# Sequence changes in a nanobody designed against a ketoreductase domain-containing protein

The target was a ketoreductase (KR) domain-containing protein from leotiomyceta.

Target sequence, possibly a single domain of the protein: MDVNVNGAFYTAQAAARIFKQQGFGNIIFTASVSATLVNTPQRQAAYNASKAGVLQLAKSLAVEWVDFCRVNCVSPGYTQTKIMEYASKDMLDKWLSQIPARRFASPYELKGVYLFCASDASSYMTGSNLVVDGGFTLP

Starting nanobody binder, numbered sequentially along the chain: QVQLQESGGGLVQPGGSLRLSCAASGTSVSSSPMGWYRQAPGKERELVASITLKGTTNYAESVEGRFTISRDNVKNTLYLQMNSLKPEDTAMYYCRDHWRQSWGQGTQVTVSS

Folding the sequences together gives this model.
């Protein structure tokens, strides 16, 4: 917990010093669907707690730094990465059954959300958590 | 559509003053951090002054004490008051709406005897 949340906060503080000196900034945190939903069947309580910490940190900083900086989160669901290659077929099937879309996201599908958060299309957004999860967190 | 139009540049002697204006449309000068940048020939564009949503101002070290950024929400215009001008201030000056990532076309300031 402390390493993930403290690391995100220290990195954001370093960026914010630069942003405050120049008078503007934009920060995008990566949280997780696990920040707001307890994953099953695997046990990952510390990870879930750390991602909840990142989410609340981002919301807090969005308010505290609103004068000069926008702060938003992207919360991915299960994403097709090389780490998925190590999961058993049984685990993959269980995860897929929990996702209404019945598939994992591609990394490309997350890229557009980060680009949106970085662009002028999101200029009124701060403190938002963009969940990109194929519906995982809804049922 | 955001449009920014600078004006007020010109030729001025060392020690003189100019006031740059940036008229905004499609955006409010109070709805985003705003900034003035300048670009001298052969150099990269640099931040000169900025103003935050609440009105906190920041200045490059080279202009602090001589330049003042401000805005008029009624006229929807950003200003840069430039006093005690030096030849080193010669550059094209640009207005920017930071969150909308918009630039004006620039206005030339030339400080020369």

All structures and effects on binding described here were computed rather than measured, and are best read as plausible estimates.

## His98→Trp

With His98→Trp in CDR3, predicted affinity fell far below that of the starting design. The binder's histidine had rested against target Phe24, whereas the variant could not be placed on the target with confidence. Tryptophan often pairs well with phenylalanine, but its larger ring system may not have fitted here. The starting design remained the parent sequence.

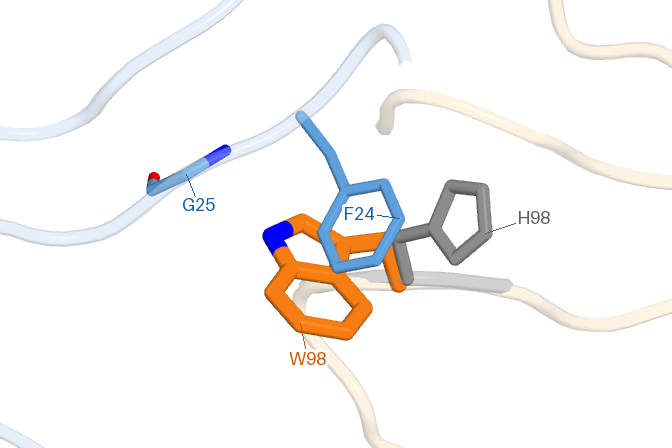
His98→Trp laid onto the parent's pose near target Phe24 and Gly25, with the old side chain in gray, the new one in orange and target residues in blue. Each close-up shows one of several predicted models, with close polar atoms joined by dashes; the discussion ignores those that don't recur across predictions.

## Thr52→Val, Lys54→Thr and Thr56→Ser

The CDR2 variant combining Thr52→Val, Lys54→Thr and Thr56→Ser was a much poorer predicted binder and was dropped. In the parent, Thr52 lay against target Gly23 and hydrogen-bonded to target Asp67. Lys54 bonded to the same aspartate through its backbone, and Thr56 only grazed it.

The variant had no reliable binding mode. Valine resembles threonine in shape but lacks the hydroxyl, so the loss of a partner for the carboxylate may have contributed, although that change was not isolated.

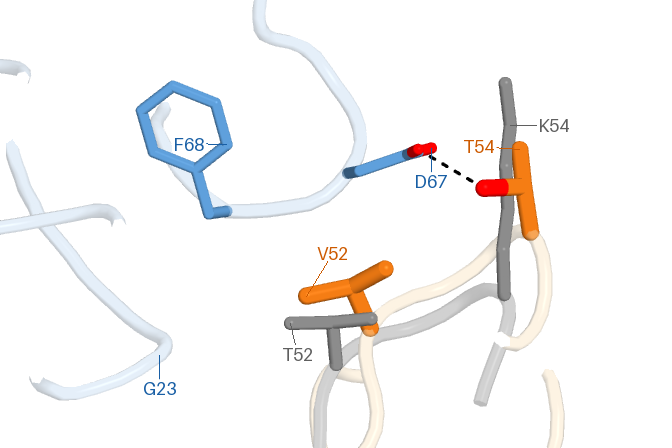
Thr52→Val and Lys54→Thr beside target Gly23, Asp67 and Phe68.

## Trp99→Tyr

Trp99→Tyr in CDR3 raised predicted affinity. The tryptophan had lain against target Cys69 and Arg70. Tyrosine kept the Arg70 contact and formed a hydrogen bond to the Cys69 backbone, while binder Asn58 gained one to the backbone of target Lys20. A ring tipped with a hydroxyl probably suited this site because it could both cover surface and pair with an accessible main-chain group. The variant became the parent sequence.

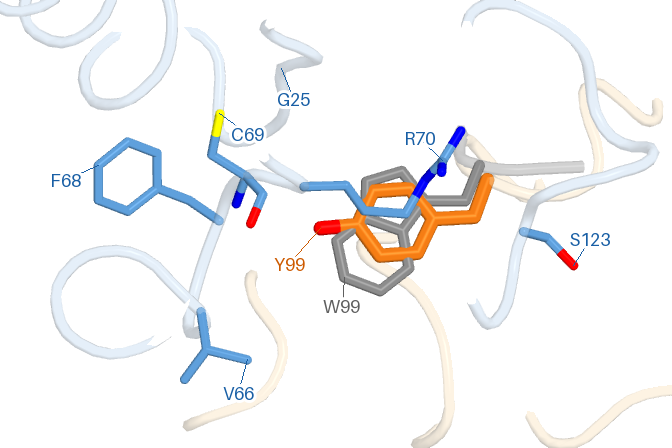
Trp99→Tyr among target residues including Phe68, Cys69 and Arg70.

## Pro33→Gln and Thr52→Tyr

Together, Pro33→Gln in CDR1 and Thr52→Tyr in CDR2 were strongly disfavored by the calculation. Pro33 had offered a compact, nonpolar ring to target Phe24, and Thr52 had fitted against target Gly23 and Asp67. No dependable complex emerged for the variant. A flexible, polar glutamine may have been a poor match for the phenyl ring, or tyrosine too bulky for the threonine's place. Neither change was kept.

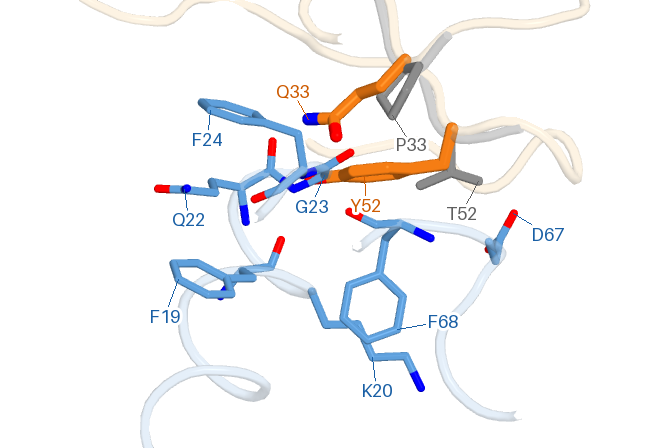
Pro33→Gln and Thr52→Tyr laid onto the parent's pose, near target Gly23, Phe24 and Asp67.

## Ser50→Ile

The single CDR2 change Ser50→Ile was far inferior by the score and was discarded. Serine had hydrogen-bonded to the backbone of target Gln22, and with isoleucine the binder's position became uncertain. Isoleucine both removed the hydroxyl and added branched bulk close to the target's main chain, which suggested that this position needed a small polar residue.

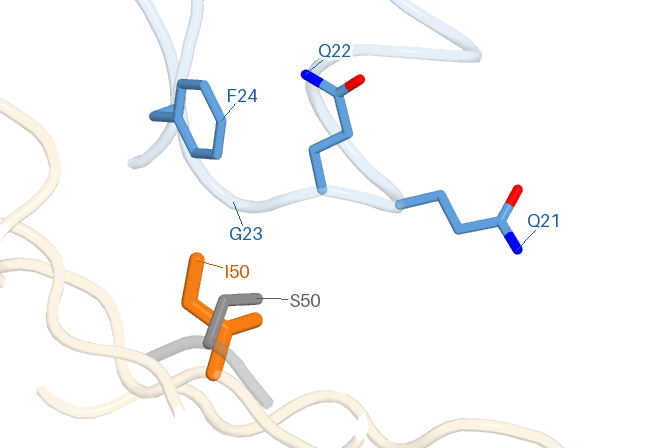
Ser50→Ile next to target Gln21, Gln22, Gly23 and Phe24.

## Pro33→Tyr and Thr52→Asn

Pairing Pro33→Tyr with Thr52→Asn gave much lower predicted affinity, and the parent sequence stood. The parent's contacts from Pro33 to target Phe24, and from Thr52 to target Gly23 and Asp67, gave way to an unresolved interface. In principle tyrosine can stack on a phenyl ring and asparagine can donate a hydrogen bond to aspartate. Size or geometry may therefore have been the obstacle at one or both positions.

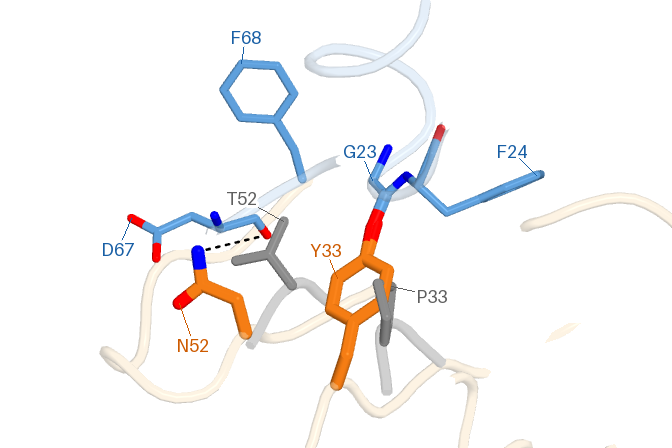
Pro33→Tyr and Thr52→Asn with target Gly23, Phe24, Asp67 and Phe68.

## Thr52→Ile, Leu53→Val and Tyr99→Arg

When Thr52→Ile, Leu53→Val and Tyr99→Arg were introduced, predicted affinity fell steeply. In the parent, Thr52 and the Leu53 backbone had hydrogen-bonded to target Asp67, and Tyr99 to the backbone of target Cys69. The variant yielded no trustworthy placement and was set aside. It had lost interface hydroxyls in both CDR2 and CDR3, a plausible cause, but the share of each change was unknown.

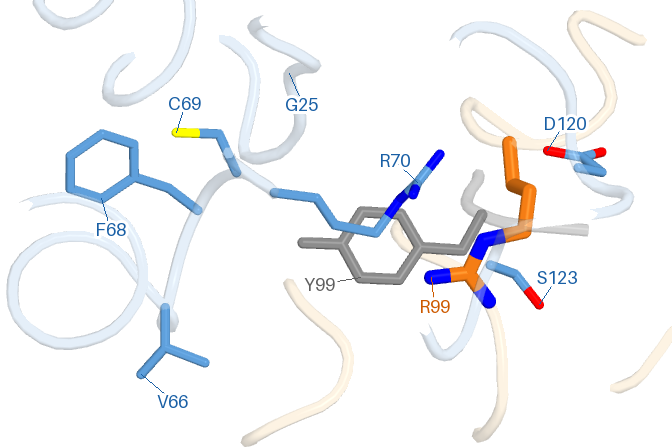
Tyr99→Arg with nearby target residues including Cys69, Arg70 and Asp120.

## Lys54→Tyr, Thr56→Arg and Gln101→Met

Lys54→Tyr, Thr56→Arg and Gln101→Met together produced a better predicted binder. Tyr54 preserved the backbone hydrogen bond to target Asp67 and added contact with target Val66, which binder Leu53 now also reached. Where Thr56 had hardly met Asp67, Arg56 formed a salt bridge with it. The arginine also lay against target Lys20 and bonded to its backbone. In CDR3, Met101 gave up the glutamine's hydrogen bond to the backbone of target Ala118 but stayed against target Ser119 and Asp120.

Elsewhere, binder Leu53 lost a backbone hydrogen bond to Asp67, though its main-chain pairing with that residue persisted, and binder Asn58 lost its bond to Lys20. The new charge pair and the nonpolar cover over Val66 may have outweighed these losses, but no single change could be credited. All three were carried forward.

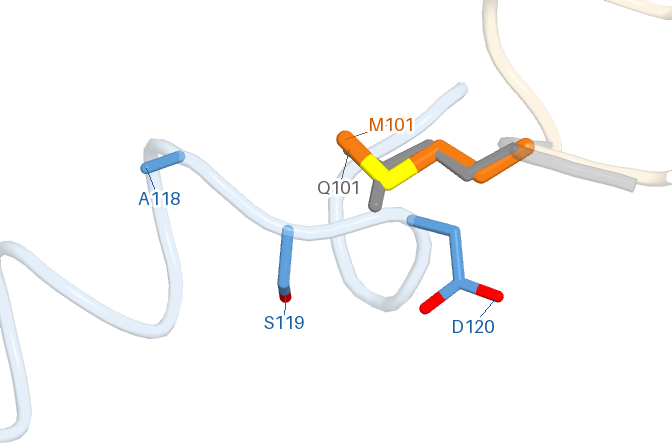
Gln101→Met beside target Ala118, Ser119 and Asp120.

## Asn58→Pro and Arg100→Lys

The combination of Asn58→Pro in CDR2 and Arg100→Lys in CDR3 was favored by the calculation. Pro58 sat against target Gln21, as the asparagine had. Arg100 had only brushed target Asp120 and Ser123, whereas Lys100 settled against Ser123 and hydrogen-bonded to it. The gain could have come from that polar contact, from proline stiffening the backbone, or from both. This variant became the parent sequence.

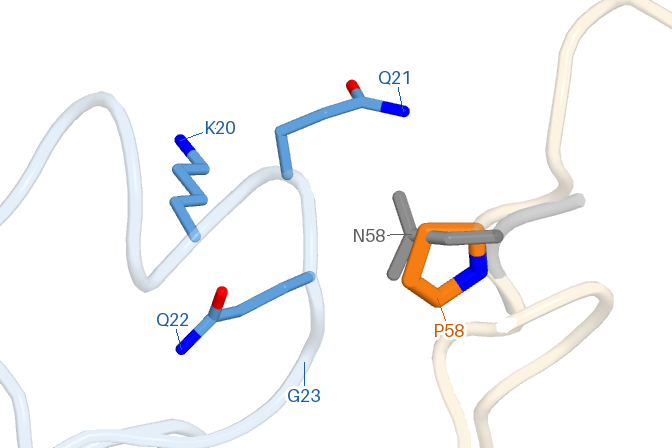
Asn58→Pro near target Lys20, Gln21, Gln22 and Gly23.

## Leu53→Phe, Arg56→His and Tyr99→Trp

The variant with Leu53→Phe, Arg56→His and Tyr99→Trp was markedly inferior by the score and was not retained. Phe53 held target Asp67 through its backbone but lacked the leucine's contact with target Val66. His56 made a hydrogen bond to Asp67 in place of the salt bridge. Trp99 spread across target Gly25, Phe68, Cys69 and Arg70, without the bonds that the parent's Tyr99 made to the Cys69 and Arg70 backbone. Binder Lys100 also lost its packing against target Ser123. Broader aromatic contact apparently did not make up for these losses.

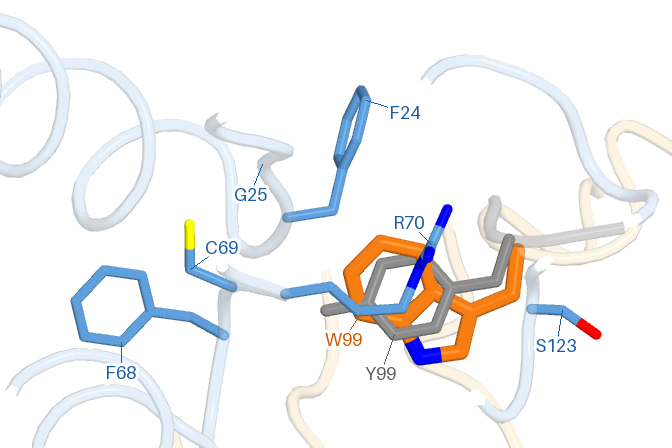
Tyr99→Trp with target residues including Gly25, Phe68, Cys69 and Arg70.

## Leu53→Pro, Tyr54→Arg and Tyr99→Phe

After Leu53→Pro, Tyr54→Arg and Tyr99→Phe, predicted affinity was much lower, so the parent sequence was kept. Pro53, which has no amide hydrogen to donate, lost the main-chain pairing with target Asp67. Arg54 kept its backbone bond to Asp67, but neither new CDR2 residue reached target Val66. Phe99 touched target Phe68, Cys69 and Arg70 without the tyrosine's hydrogen bonds, and binder Lys100 no longer bonded to target Ser123. Losses in either loop could have accounted for the result.

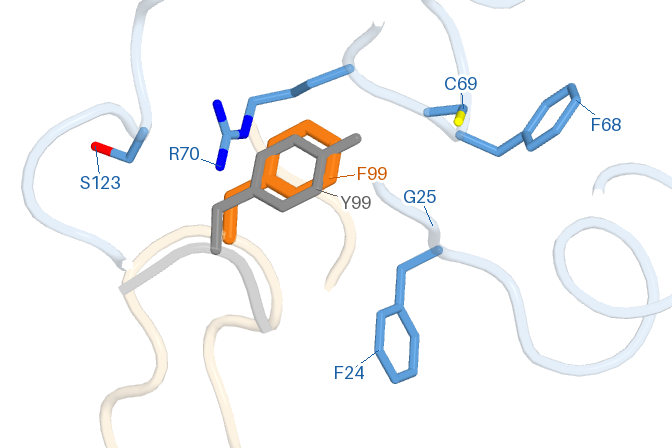
Tyr99→Phe near target Phe68, Cys69, Arg70 and Ser123.

## Thr52→Ile, Tyr59→Arg and Tyr99→Thr

Thr52→Ile, Tyr59→Arg and Tyr99→Thr made the nanobody a far poorer predicted binder and were rejected. Tyr59 had been in only marginal contact with target Gln21, while Thr52 had bonded to target Asp67 and Tyr99 to target Cys69 and Arg70. The changes at 52 and 99 were thus the likelier causes, but the modelled complex was too uncertain to show what the new residues did.

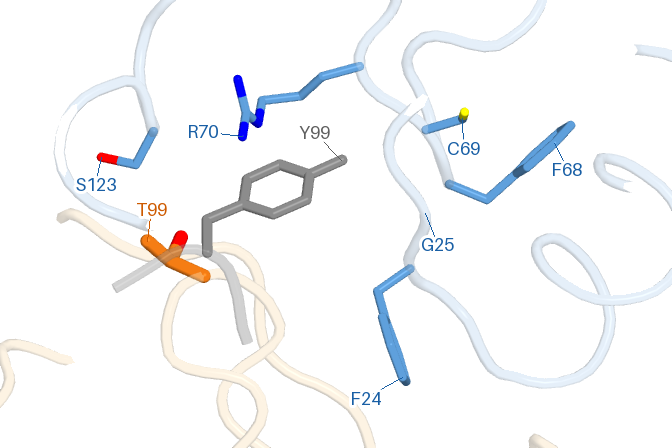
Tyr99→Thr among target residues including Phe68, Cys69 and Arg70.

## Tyr54→Arg, His98→Asn and Tyr99→Phe

With Tyr54→Arg, His98→Asn and Tyr99→Phe, predicted affinity dropped sharply, leaving the parent sequence in place. Asn98 still lay against target Phe24, as histidine had. However, binder residues 53 and 54 both lost contact with target Val66, although Leu53 regained a backbone bond to target Asp67. Phe99 kept a ring beside target Cys69 and Arg70 but could not bond to their backbone, and the bond from binder Lys100 to target Ser123 disappeared.

This resembled the earlier variant that shared Arg54 and Phe99. It pointed to a role for one or both tyrosines without separating them.

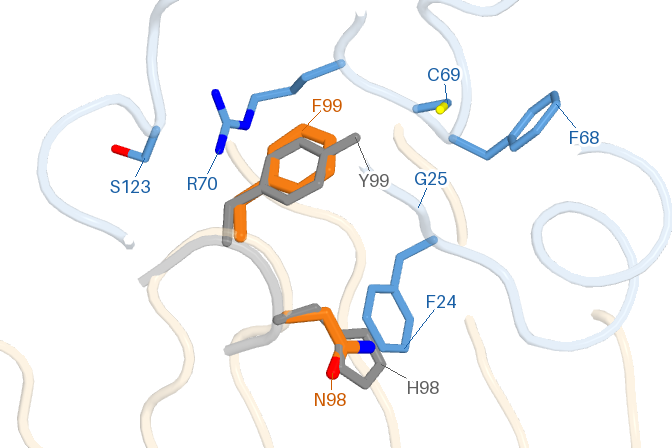
His98→Asn and Tyr99→Phe near target Phe24, Cys69 and Arg70.

## Ser50→Pro, Thr52→Ser and Arg56→Lys

The CDR2 changes Ser50→Pro, Thr52→Ser and Arg56→Lys were heavily disfavored by the calculation and were not adopted. Pro50 touched target Gln22 but lacked the serine's hydrogen bond to its backbone. Ser52 retained the bond to target Asp67 while losing contact with target Gly23, possibly for want of threonine's methyl group. Lys56 scarcely reached Asp67, so a positive charge alone did not preserve the salt bridge in this variant. Added contact between binder Tyr99 and target Cys69 evidently did not compensate.

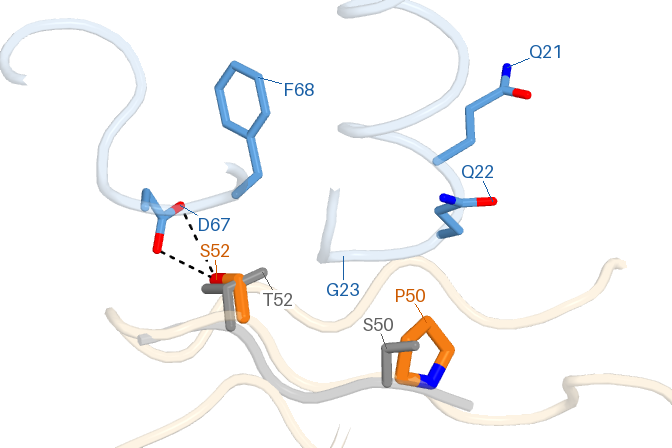
Ser50→Pro and Thr52→Ser beside target Gln22, Gly23 and Asp67.

## Thr52→Ile, Tyr59→Arg and Tyr99→Phe

A variant carrying Thr52→Ile, Tyr59→Arg and Tyr99→Phe was far inferior to the parent by the score and was abandoned. Like its counterpart with Thr99, it had no well-defined position on the target, so an aromatic ring at 99 was not enough to rescue the combination. Both variants lacked the hydroxyls that had engaged target Asp67 and the backbone of target Cys69 and Arg70. An effect of Arg59, at the edge of the interface, could not be excluded.

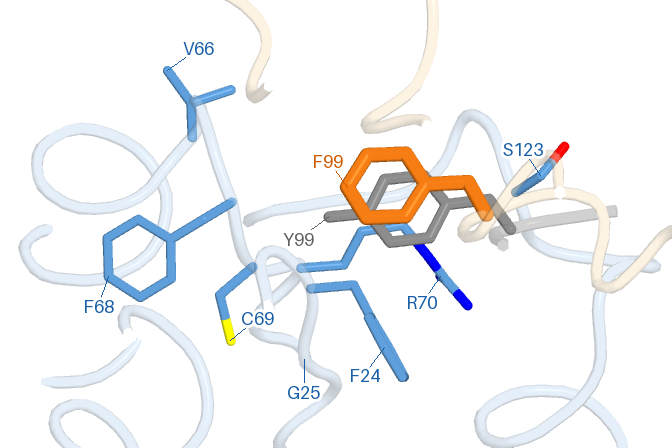
Tyr99→Phe with target residues including Val66, Phe68, Cys69 and Arg70.

## His98→Ile and Tyr99→Arg

The adjacent CDR3 changes His98→Ile and Tyr99→Arg greatly lowered predicted affinity, and neither was carried forward. They removed the rings that had met target Phe24 and Arg70, and no convincing bound arrangement was found. Branched isoleucine may have fitted Phe24 less well than flat histidine, and the new arginine may have been repelled by target Arg70.

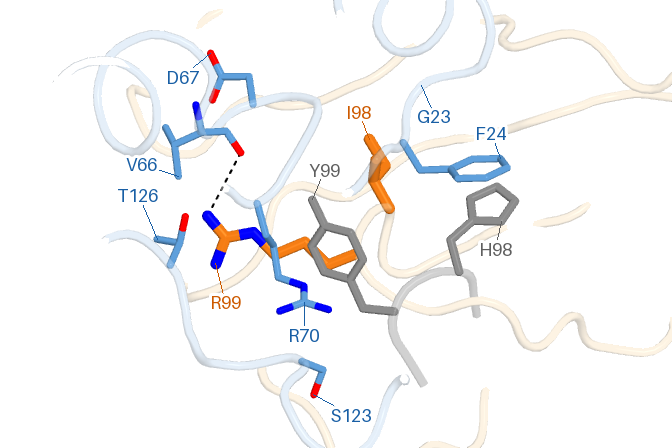
His98→Ile and Tyr99→Arg near target Phe24, Arg70 and Ser123.

## The resulting design

The best design was the variant that introduced Asn58→Pro and Arg100→Lys, having inherited Trp99→Tyr, Lys54→Tyr, Thr56→Arg and Gln101→Met. It was a far better predicted binder than the starting nanobody, and its interface was modelled with confidence.

Final sequence: QVQLQESGGGLVQPGGSLRLSCAASGTSVSSSPMGWYRQAPGKERELVASITLYGRTPYAESVEGRFTISRDNVKNTLYLQMNSLKPEDTAMYYCRDHYKMSWGQGTQVTVSS

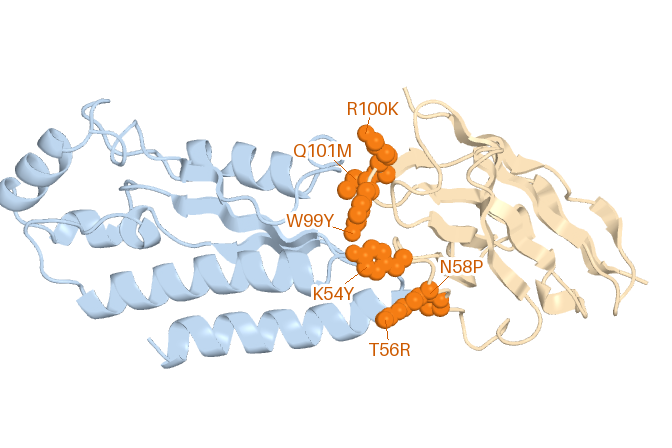
The whole final complex, with the target in pale blue, the binder in pale orange and side chains that differ from the start as orange spheres.

## What the predictions favored against this target

The predictions favored a CDR2 organized around target Asp67. The binder met this loop residue with the Thr52 hydroxyl, the backbone at positions 53 and 54, and a salt bridge from Arg56, while the side chains of Leu53 and Tyr54 covered target Val66. Along the target stretch from Gln21 to Phe24, mostly compact binder residues were preferred: Pro58 at Gln21, Ser50 and framework Leu47 at Gln22, and Pro33 and His98 at Phe24.

In CDR3, the calculation favored a hydroxyl-bearing ring at position 99, able to bond to the backbone of target Cys69 and Arg70. Trp99→Tyr was the only gain traced to a single change. Lys100 at target Ser123 and Met101 at target Ser119 and Asp120 completed the interface, although each arrived with other changes.

The clearest changes to avoid were tryptophan at binder position 98 and isoleucine at 50, each of which sharply lowered predicted affinity on its own. Every variant that replaced binder Pro33, Thr52, Leu53, Tyr54, Arg56 or Tyr99 was also strongly disfavored, though always in combination. Overall, the predictions favored keeping the close-fitting hydrogen bonds to Asp67 and the target's main chain, and adding packing and complementary charge around them.